This account follows an antibody Fv, a paired heavy (HC) and light (LC) variable domain, against the molybdopterin synthase sulfur carrier subunit of a hard tick (Ixodidae). Every structure here is modelled, and every binding effect is a computational prediction, not a measurement. Residues are numbered sequentially along each chain as shown.

Target: MPGWLSVRLLLFANARELAGTSEASLIVPAVLRDVDELKQIIFAAHPKLATLEHSAVIAVNESYIEPGVEVTLRQGDEVAFIPAISGG

Starting design: VH: EVQLVESGGNLVQPGGSLRLSCEVSGFTISKYDMSWVRQAPGQGLEWLSIIDYNGRIGYAESVKDRFTISRPDSKNTLYLQMNSLRAEDTGTYFCARPPQPYTDDKDVWGQGTTVTVSS VL: DIQMTQSPSSLSASVGDRVTITCQASQDVYDLLNWYQQKPGKAPKLLIYGASKLQTGVSSKFSGSGSGTHFTLTISSLQPEDIATYYCQQMSEGSSSFGGGTKVEIK

The starting design sat across the target's N-terminal strand, with W4 near the middle of the contact. On the heavy chain, CDR-H2 covered P2, P29, V31 and E37, while CDR-H3 placed P99 and P101 against W4 and Y102 against I41. The light chain closed the other side: L32 in CDR-L1 lay over W4, L5, S6 and I27, Y30 and D31 reached S6 and its neighbors, and CDR-L3 ran beside W4 with backbone hydrogen bonds.

## Candidate 1: HC Y53R

Y53 sits in CDR-H2, where it packed on the target's P29, R33 and E37 and hydrogen-bonded to E37. For the Y53R variant, predicted binding to the target probably improved, and the substitution was carried forward. R53 kept the packing on P29 and formed a salt bridge with E37. Pairing a positive charge with that acid, and no longer stacking on the target's own R33, likely explains the gain.

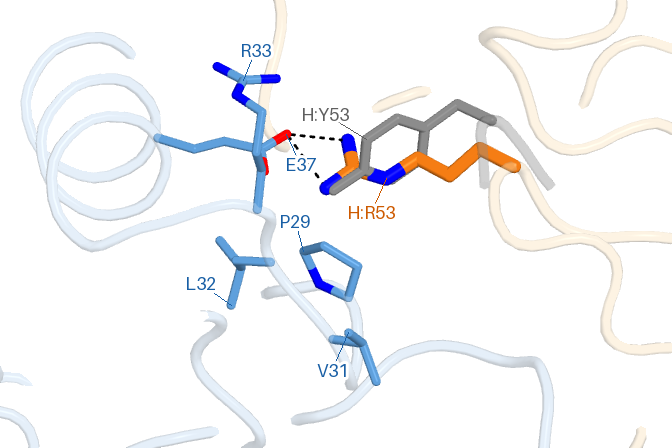
HC Y53R beside target residues P29, V31, L32, R33 and E37, with the old side chain in gray, the new one in orange and the target's residues in blue. Here and below, any dashes link polar atoms that lie close in one sampled model; only those that persist from model to model count as bonds in the text.

## Candidate 2: HC R53P/LC Y30F/LC G50N

This candidate changed three sites. HC R53 held P29 and the salt bridge to E37; LC Y30, in CDR-L1, packed on S6 and Q75; LC G50, in CDR-L2, only grazed I27. For the triple variant, the predicted strength of binding shrank greatly, so the working design stayed as it was. P53 made no steady contact, F30 kept its predecessor's neighbors, and N50 packed on I27. Losing the charge pair at E37 probably contributed, though the three substitutions cannot be separated.

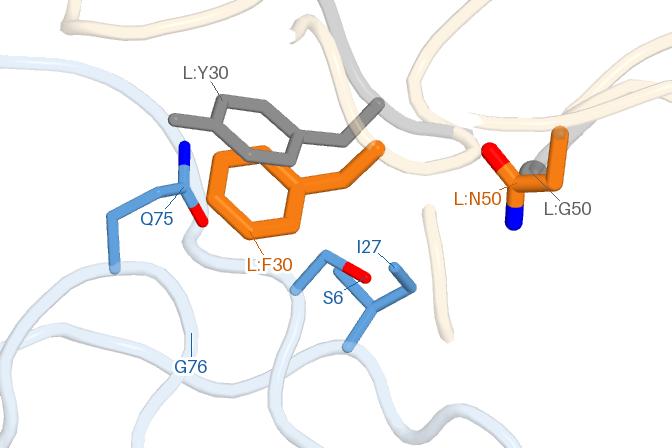
LC Y30F and LC G50N, with target residues S6, I27, Q75 and G76.

## Candidate 3: LC S92G

S92 lies in CDR-L3, where its small side chain made only slight contact with the target's W4. When introduced into this binder, S92G had essentially no predicted effect on binding to the target, and it was not adopted. G92 touched W4 just as lightly. With so little contact to lose, a neutral result is unsurprising.

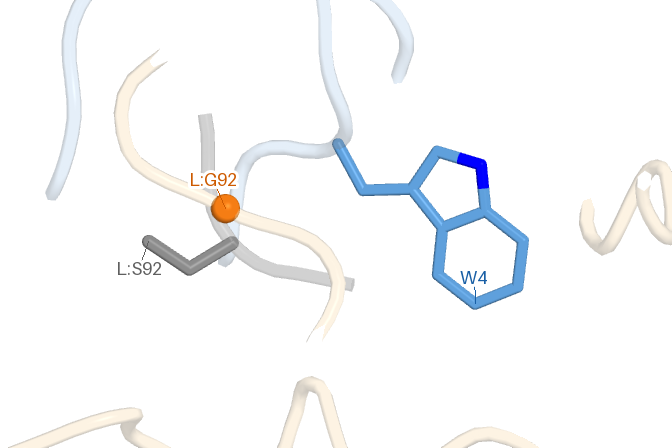
LC S92G next to target residue W4.

## Candidate 4: HC P101K

P101, in CDR-H3, packed on the target's W4 and I27, a greasy pair. In the modelled complex, the P101K variant was predicted to bind far less favorably than the working design, which was retained. The model gave no reliable placement for K101, so its contacts can't be read. A plausible reason is that a charged lysine suits this apolar spot poorly.

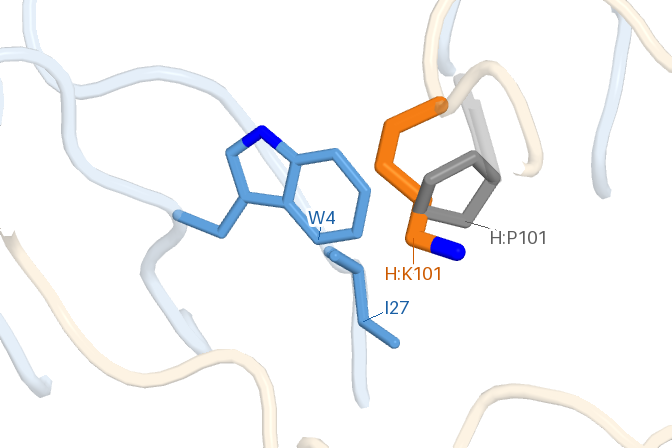
HC P101K at target residues W4 and I27.

## Candidate 5: HC R53M/LC D31N/LC S95M

Here HC R53 again gave up its place beside P29 and E37. LC D31, in CDR-L1, hydrogen-bonded to the target's S6 and S25, and LC S95, in CDR-L3, brushed P2. Taken together, the three substitutions appeared to disfavor binding strongly in the predictions, and none was kept. M53 still packed on P29 but lost the salt bridge, N31 kept only the bond to S6, and M95 found no steady contact. The lost polar contacts may account for the drop, but it can't be assigned to one site.

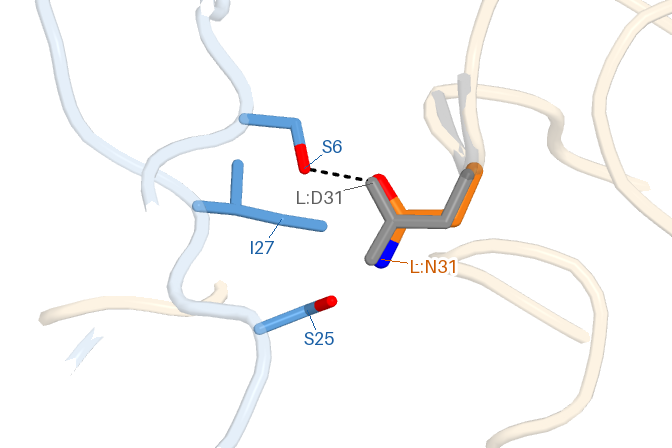
LC D31N near target residues S6, S25 and I27.

## Candidate 6: LC L32K

L32, in CDR-L1, packed on four target residues: W4, L5, S6 and I27. With L32K, the predicted association of this binder with the target seemed to deteriorate severely, and leucine remained. K32 could not be placed with confidence. Putting a positive charge among largely apolar neighbors probably carried a cost.

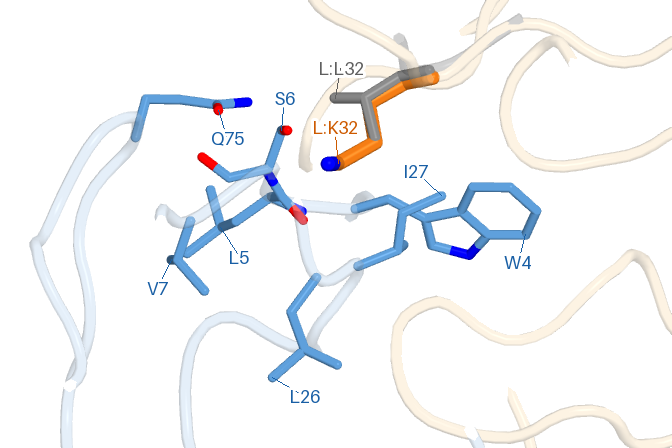
LC L32K, laid onto the earlier design's pose, with target residues W4, L5, S6, V7, L26, I27 and Q75.

## Candidate 7: LC S92Y

The same CDR-L3 serine, which barely met W4, was next replaced by tyrosine. For the S92Y variant, binding to the target probably deteriorated, by prediction, and the working design did not change. Y92 packed on Q75, but elsewhere HC R53 lost its packing on P29 and LC N34 its packing on W4. The larger ring may have disturbed a contact that was already well fitted.

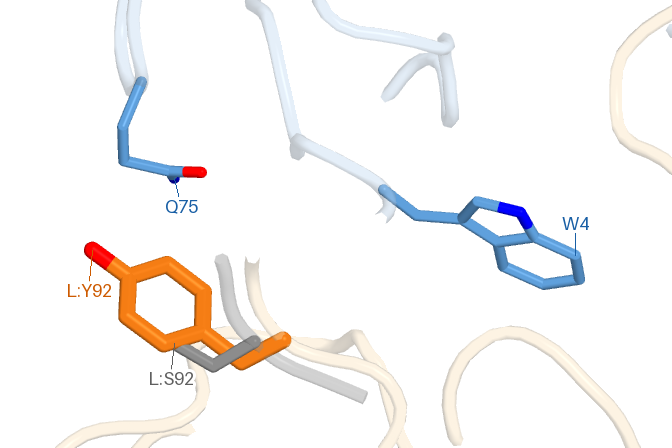
LC S92Y with target residues W4 and Q75.

## Candidate 8: HC D52V

D52, in CDR-H2, packed on the target's P2. For the D52V variant, the predicted strength of binding persisted, and D52 was left in place. V52 still packed on P2. HC Y102 gained contacts with L26 and I27, while R53 lost P29 and R56 lost M1. These shifts may have roughly offset one another.

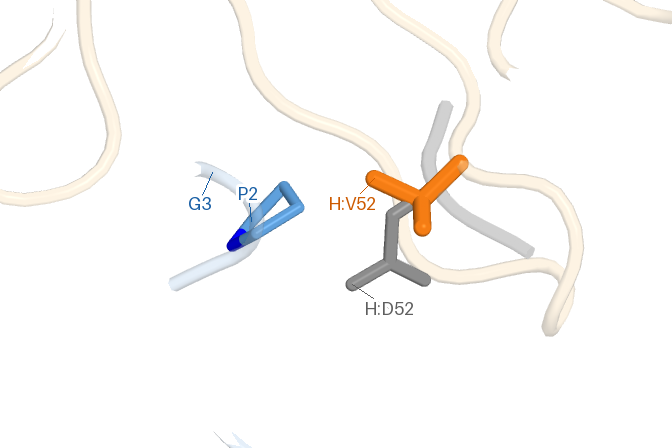
HC D52V over target residues P2 and G3.

## Candidate 9: LC M91F

M91, in CDR-L3, packed on W4 and shared a backbone-to-backbone hydrogen bond with it. When introduced into this binder, M91F improved predicted binding to the target, and phenylalanine entered the working design. F91 still packed on W4, though the backbone bond was no longer seen. HC D33 gained a hydrogen bond to W4, and HC Q100 now packed there too. An aromatic ring is a natural partner for tryptophan, which may be why this exchange paid.

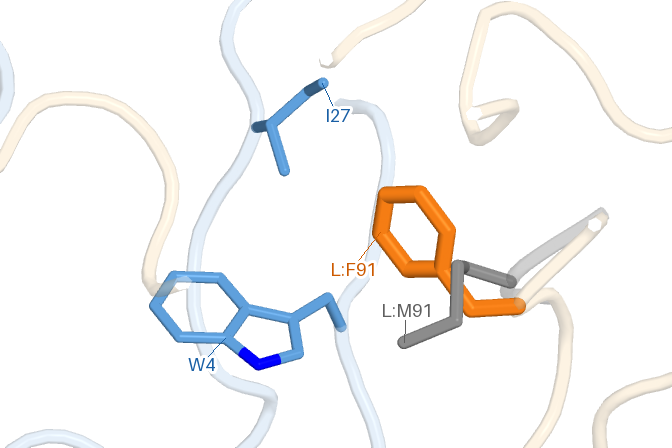
LC M91F against target residues W4 and I27.

## Candidate 10: LC L32S

L32 still covered W4, L5, S6 and I27. In the modelled complex, the L32S variant was predicted to bind less favorably than the working design, so the leucine stayed. S32 hydrogen-bonded to the backbone of S6 and to Q75, and HC R56 formed a salt bridge with E70. These polar gains apparently did not repay the lost apolar packing.

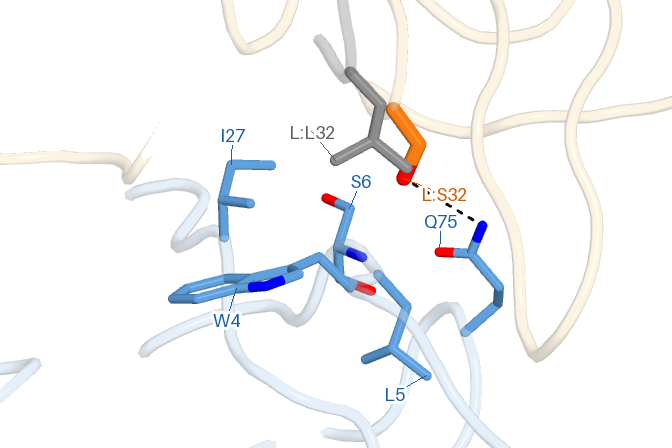
LC L32S among target residues W4, L5, S6, I27 and Q75.

## Candidate 11: LC D31Y

D31 hydrogen-bonded to S6 and S25 and packed on I27. Taken on its own, D31Y appeared to disfavor binding in the predictions, and the aspartate was retained. Y31 packed on S25 but made neither hydrogen bond. Losing those polar contacts with the two serines is the likeliest cause.

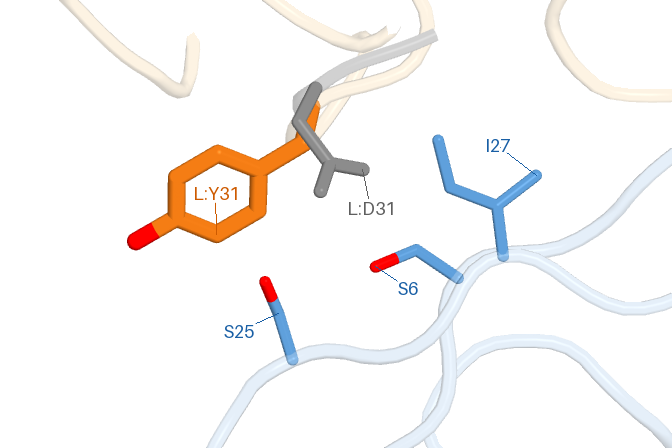
LC D31Y by target residues S6, S25 and I27.

## Candidate 12: HC N54V

N54, in CDR-H2, by this point made only slight contact with the target's V31. With N54V, the predicted association of this binder with the target seemed to hold, and the substitution was not carried forward. V54 merely grazed R33. Neither side chain contributed much contact, which fits the flat result.

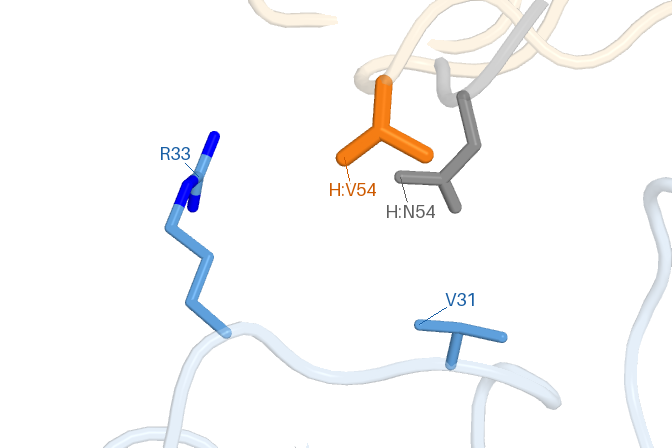
HC N54V near target residues V31 and R33.

## Candidate 13: HC I57T/LC L32S/LC S92G

HC I57, at the end of CDR-H2, grazed P2. LC L32 made its usual apolar contacts, and LC S92 had no steady one. For this triple variant, predicted binding to the target probably persisted unchanged, and the working design stood. T57 lost touch with the target, S32 hydrogen-bonded to S6 and Q75, and G92 lightly met P2, W4, L5 and Q75. L32S had looked unfavorable alone, so its companions may have offset the cost, but which one did so is unresolved.

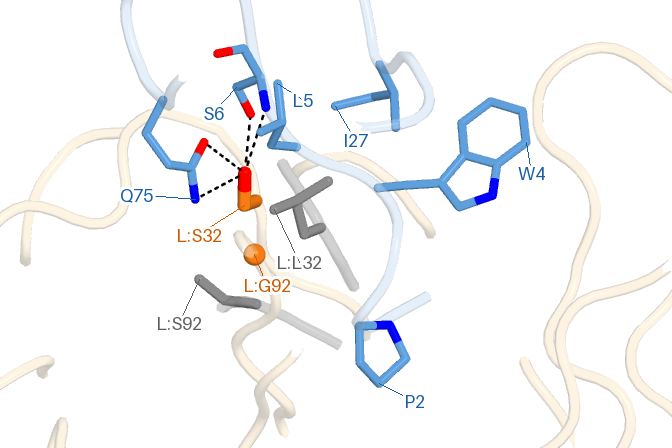
LC L32S and LC S92G with target residues P2, W4, L5, S6, I27 and Q75.

## Candidate 14: HC P101I

P101 still packed on W4 and I27. For the P101I variant, the predicted strength of binding shrank, and proline was kept. I101 packed on the same two residues, so the contacts do not explain the loss. Proline's rigidity may matter to the loop, but that is only a guess.

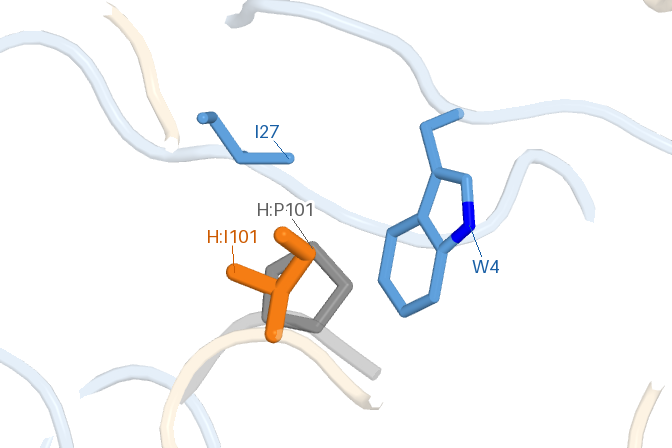
HC P101I on target residues W4 and I27.

## Candidate 15: HC P101D

The same proline was then exchanged for an acid. When introduced into this binder, P101D heavily impaired predicted binding to the target, and it was dropped. D101 kept I27 but lost W4; HC Q100 also lost W4, and Y102 lost I27 and A44. A negative charge is probably a poor fit for this apolar patch.

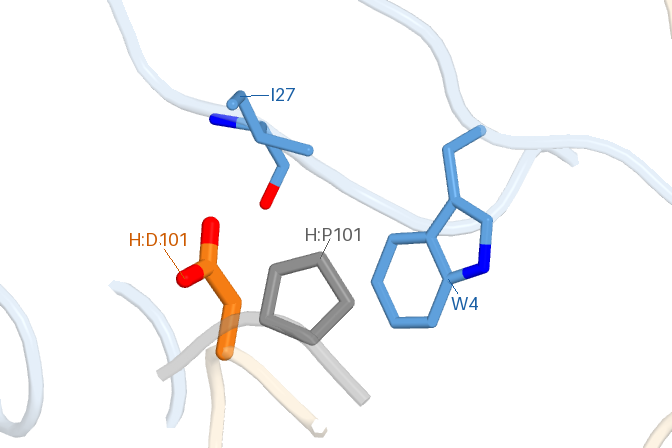
HC P101D facing target residues W4 and I27.

## Candidate 16: HC Y102E/LC L32I/LC E93Y

HC Y102, in CDR-H3, packed on L26, I27, I41, A44 and A45. LC L32 covered the W4 region, and LC E93, in CDR-L3, lightly touched M1 and Q75. In the modelled complex, this variant was predicted to bind far less favorably than the working design, which remained. The binder settled in a different pose: E102 hardly touched L5, I32 packed on G3 and W4, and Y93 packed on M1, W4 and I27. Replacing an aromatic ring with an acid in an apolar pocket probably hurt, but the shifted pose prevents a clean assignment.

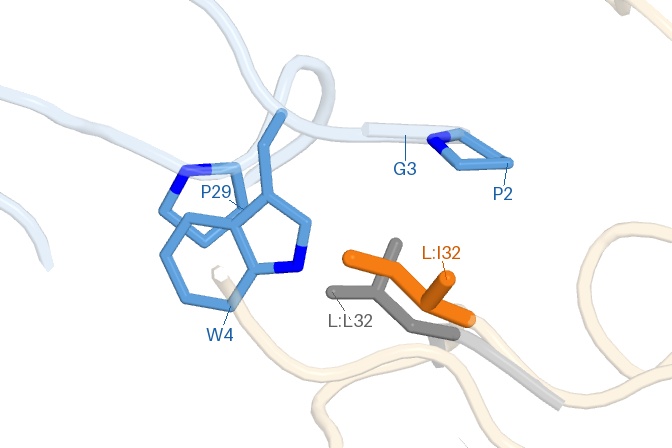
LC L32I, with the old binder laid onto the new pose, and target residues P2, G3, W4 and P29.

## Candidate 17: LC Y30W/LC D31G/LC G94R

Y30 packed on S6 and Q75, D31 held S6 and S25, and G94, in CDR-L3, grazed M1 and P2. Taken together, these substitutions appeared to disfavor binding in the predictions, and all three were set aside. W30 packed on Q75 and G76, G31 had no steady contact, and R94 only skimmed P2 and G3. Losing the aspartate's hydrogen bonds is a reasonable suspect, though not an isolated one.

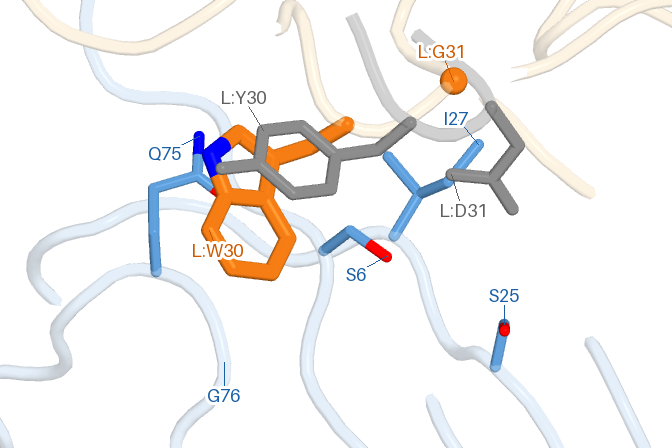
LC Y30W and LC D31G with target residues S6, S25, I27, Q75 and G76.

## Candidate 18: HC Q100K/LC L32S/LC S92G

HC Q100, in CDR-H3, packed on W4. LC L32 had its broad apolar contact, and LC S92 had no steady one. With these three substitutions, the association of this binder with the target seemed to improve, again by prediction, and all three were adopted. K100 still packed on W4, S32 hydrogen-bonded to S6 and Q75, and G92 grazed several residues, W4 among them. The new polar contacts may help, but the contacts don't show what K100 added, and the gain belongs to the combination.

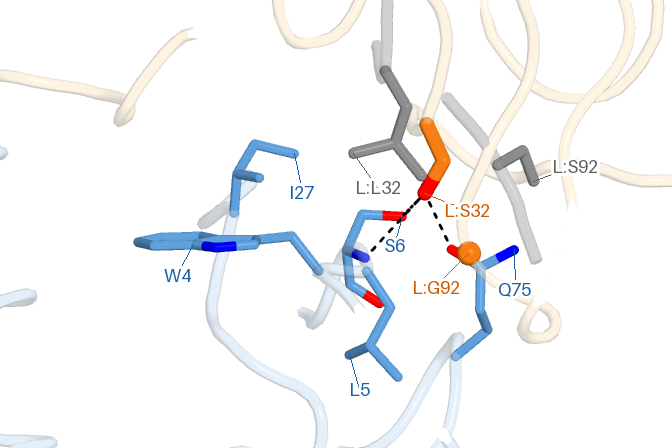
LC L32S and LC S92G around target residues W4, L5, S6, I27 and Q75.

## What this target wants from a binder

The last candidate was the overall best, predicted to bind far better than the starting design. It carries HC Y53R and Q100K with LC L32S, M91F and S92G.

Final design: VH: EVQLVESGGNLVQPGGSLRLSCEVSGFTISKYDMSWVRQAPGQGLEWLSIIDRNGRIGYAESVKDRFTISRPDSKNTLYLQMNSLRAEDTGTYFCARPPKPYTDDKDVWGQGTTVTVSS VL: DIQMTQSPSSLSASVGDRVTITCQASQDVYDSLNWYQQKPGKAPKLLIYGASKLQTGVSSKFSGSGSGTHFTLTISSLQPEDIATYYCQQFGEGSSSFGGGTKVEIK

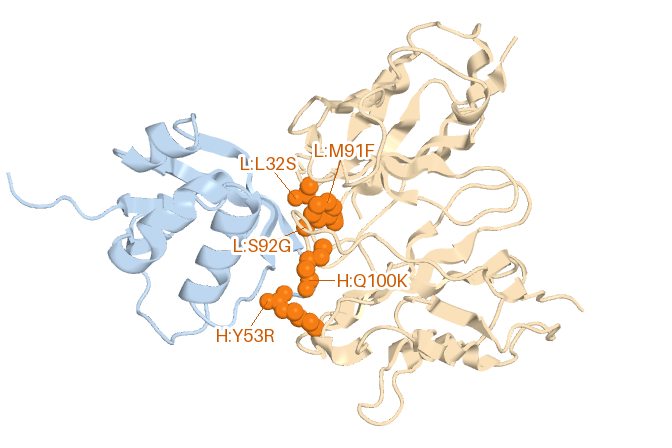
The whole final complex, target in pale blue and binder in pale orange, with the side chains that differ from the start shown as orange spheres.

The predictions favor a binder built around the target's W4. HC P101 belongs there and on I27: lysine, aspartate and even isoleucine all fared worse. LC position 91 favored an aromatic ring over methionine. HC Y102 fills the apolar pocket formed by L26, I27, I41, A44 and A45, and an acid there is best avoided, though it was tried only in company.

At the edges, charge and polarity count for more. HC position 53 favored arginine, which can pair with E37; proline and methionine there appeared only in losing combinations. LC D31 should probably stay, to hydrogen-bond with S6 and S25, since tyrosine alone was worse and asparagine and glycine fell within losing sets.

LC position 32 depends on its surroundings. Lysine was strongly disfavored and serine alone was unfavorable, yet serine was accepted alongside S92G and a third substitution, and the best design contains it. LC position 92 favors something small, with glycine neutral by itself and tyrosine worse. HC positions 52 and 54 tolerated valine, so they offer room for change but, on this evidence, little to gain.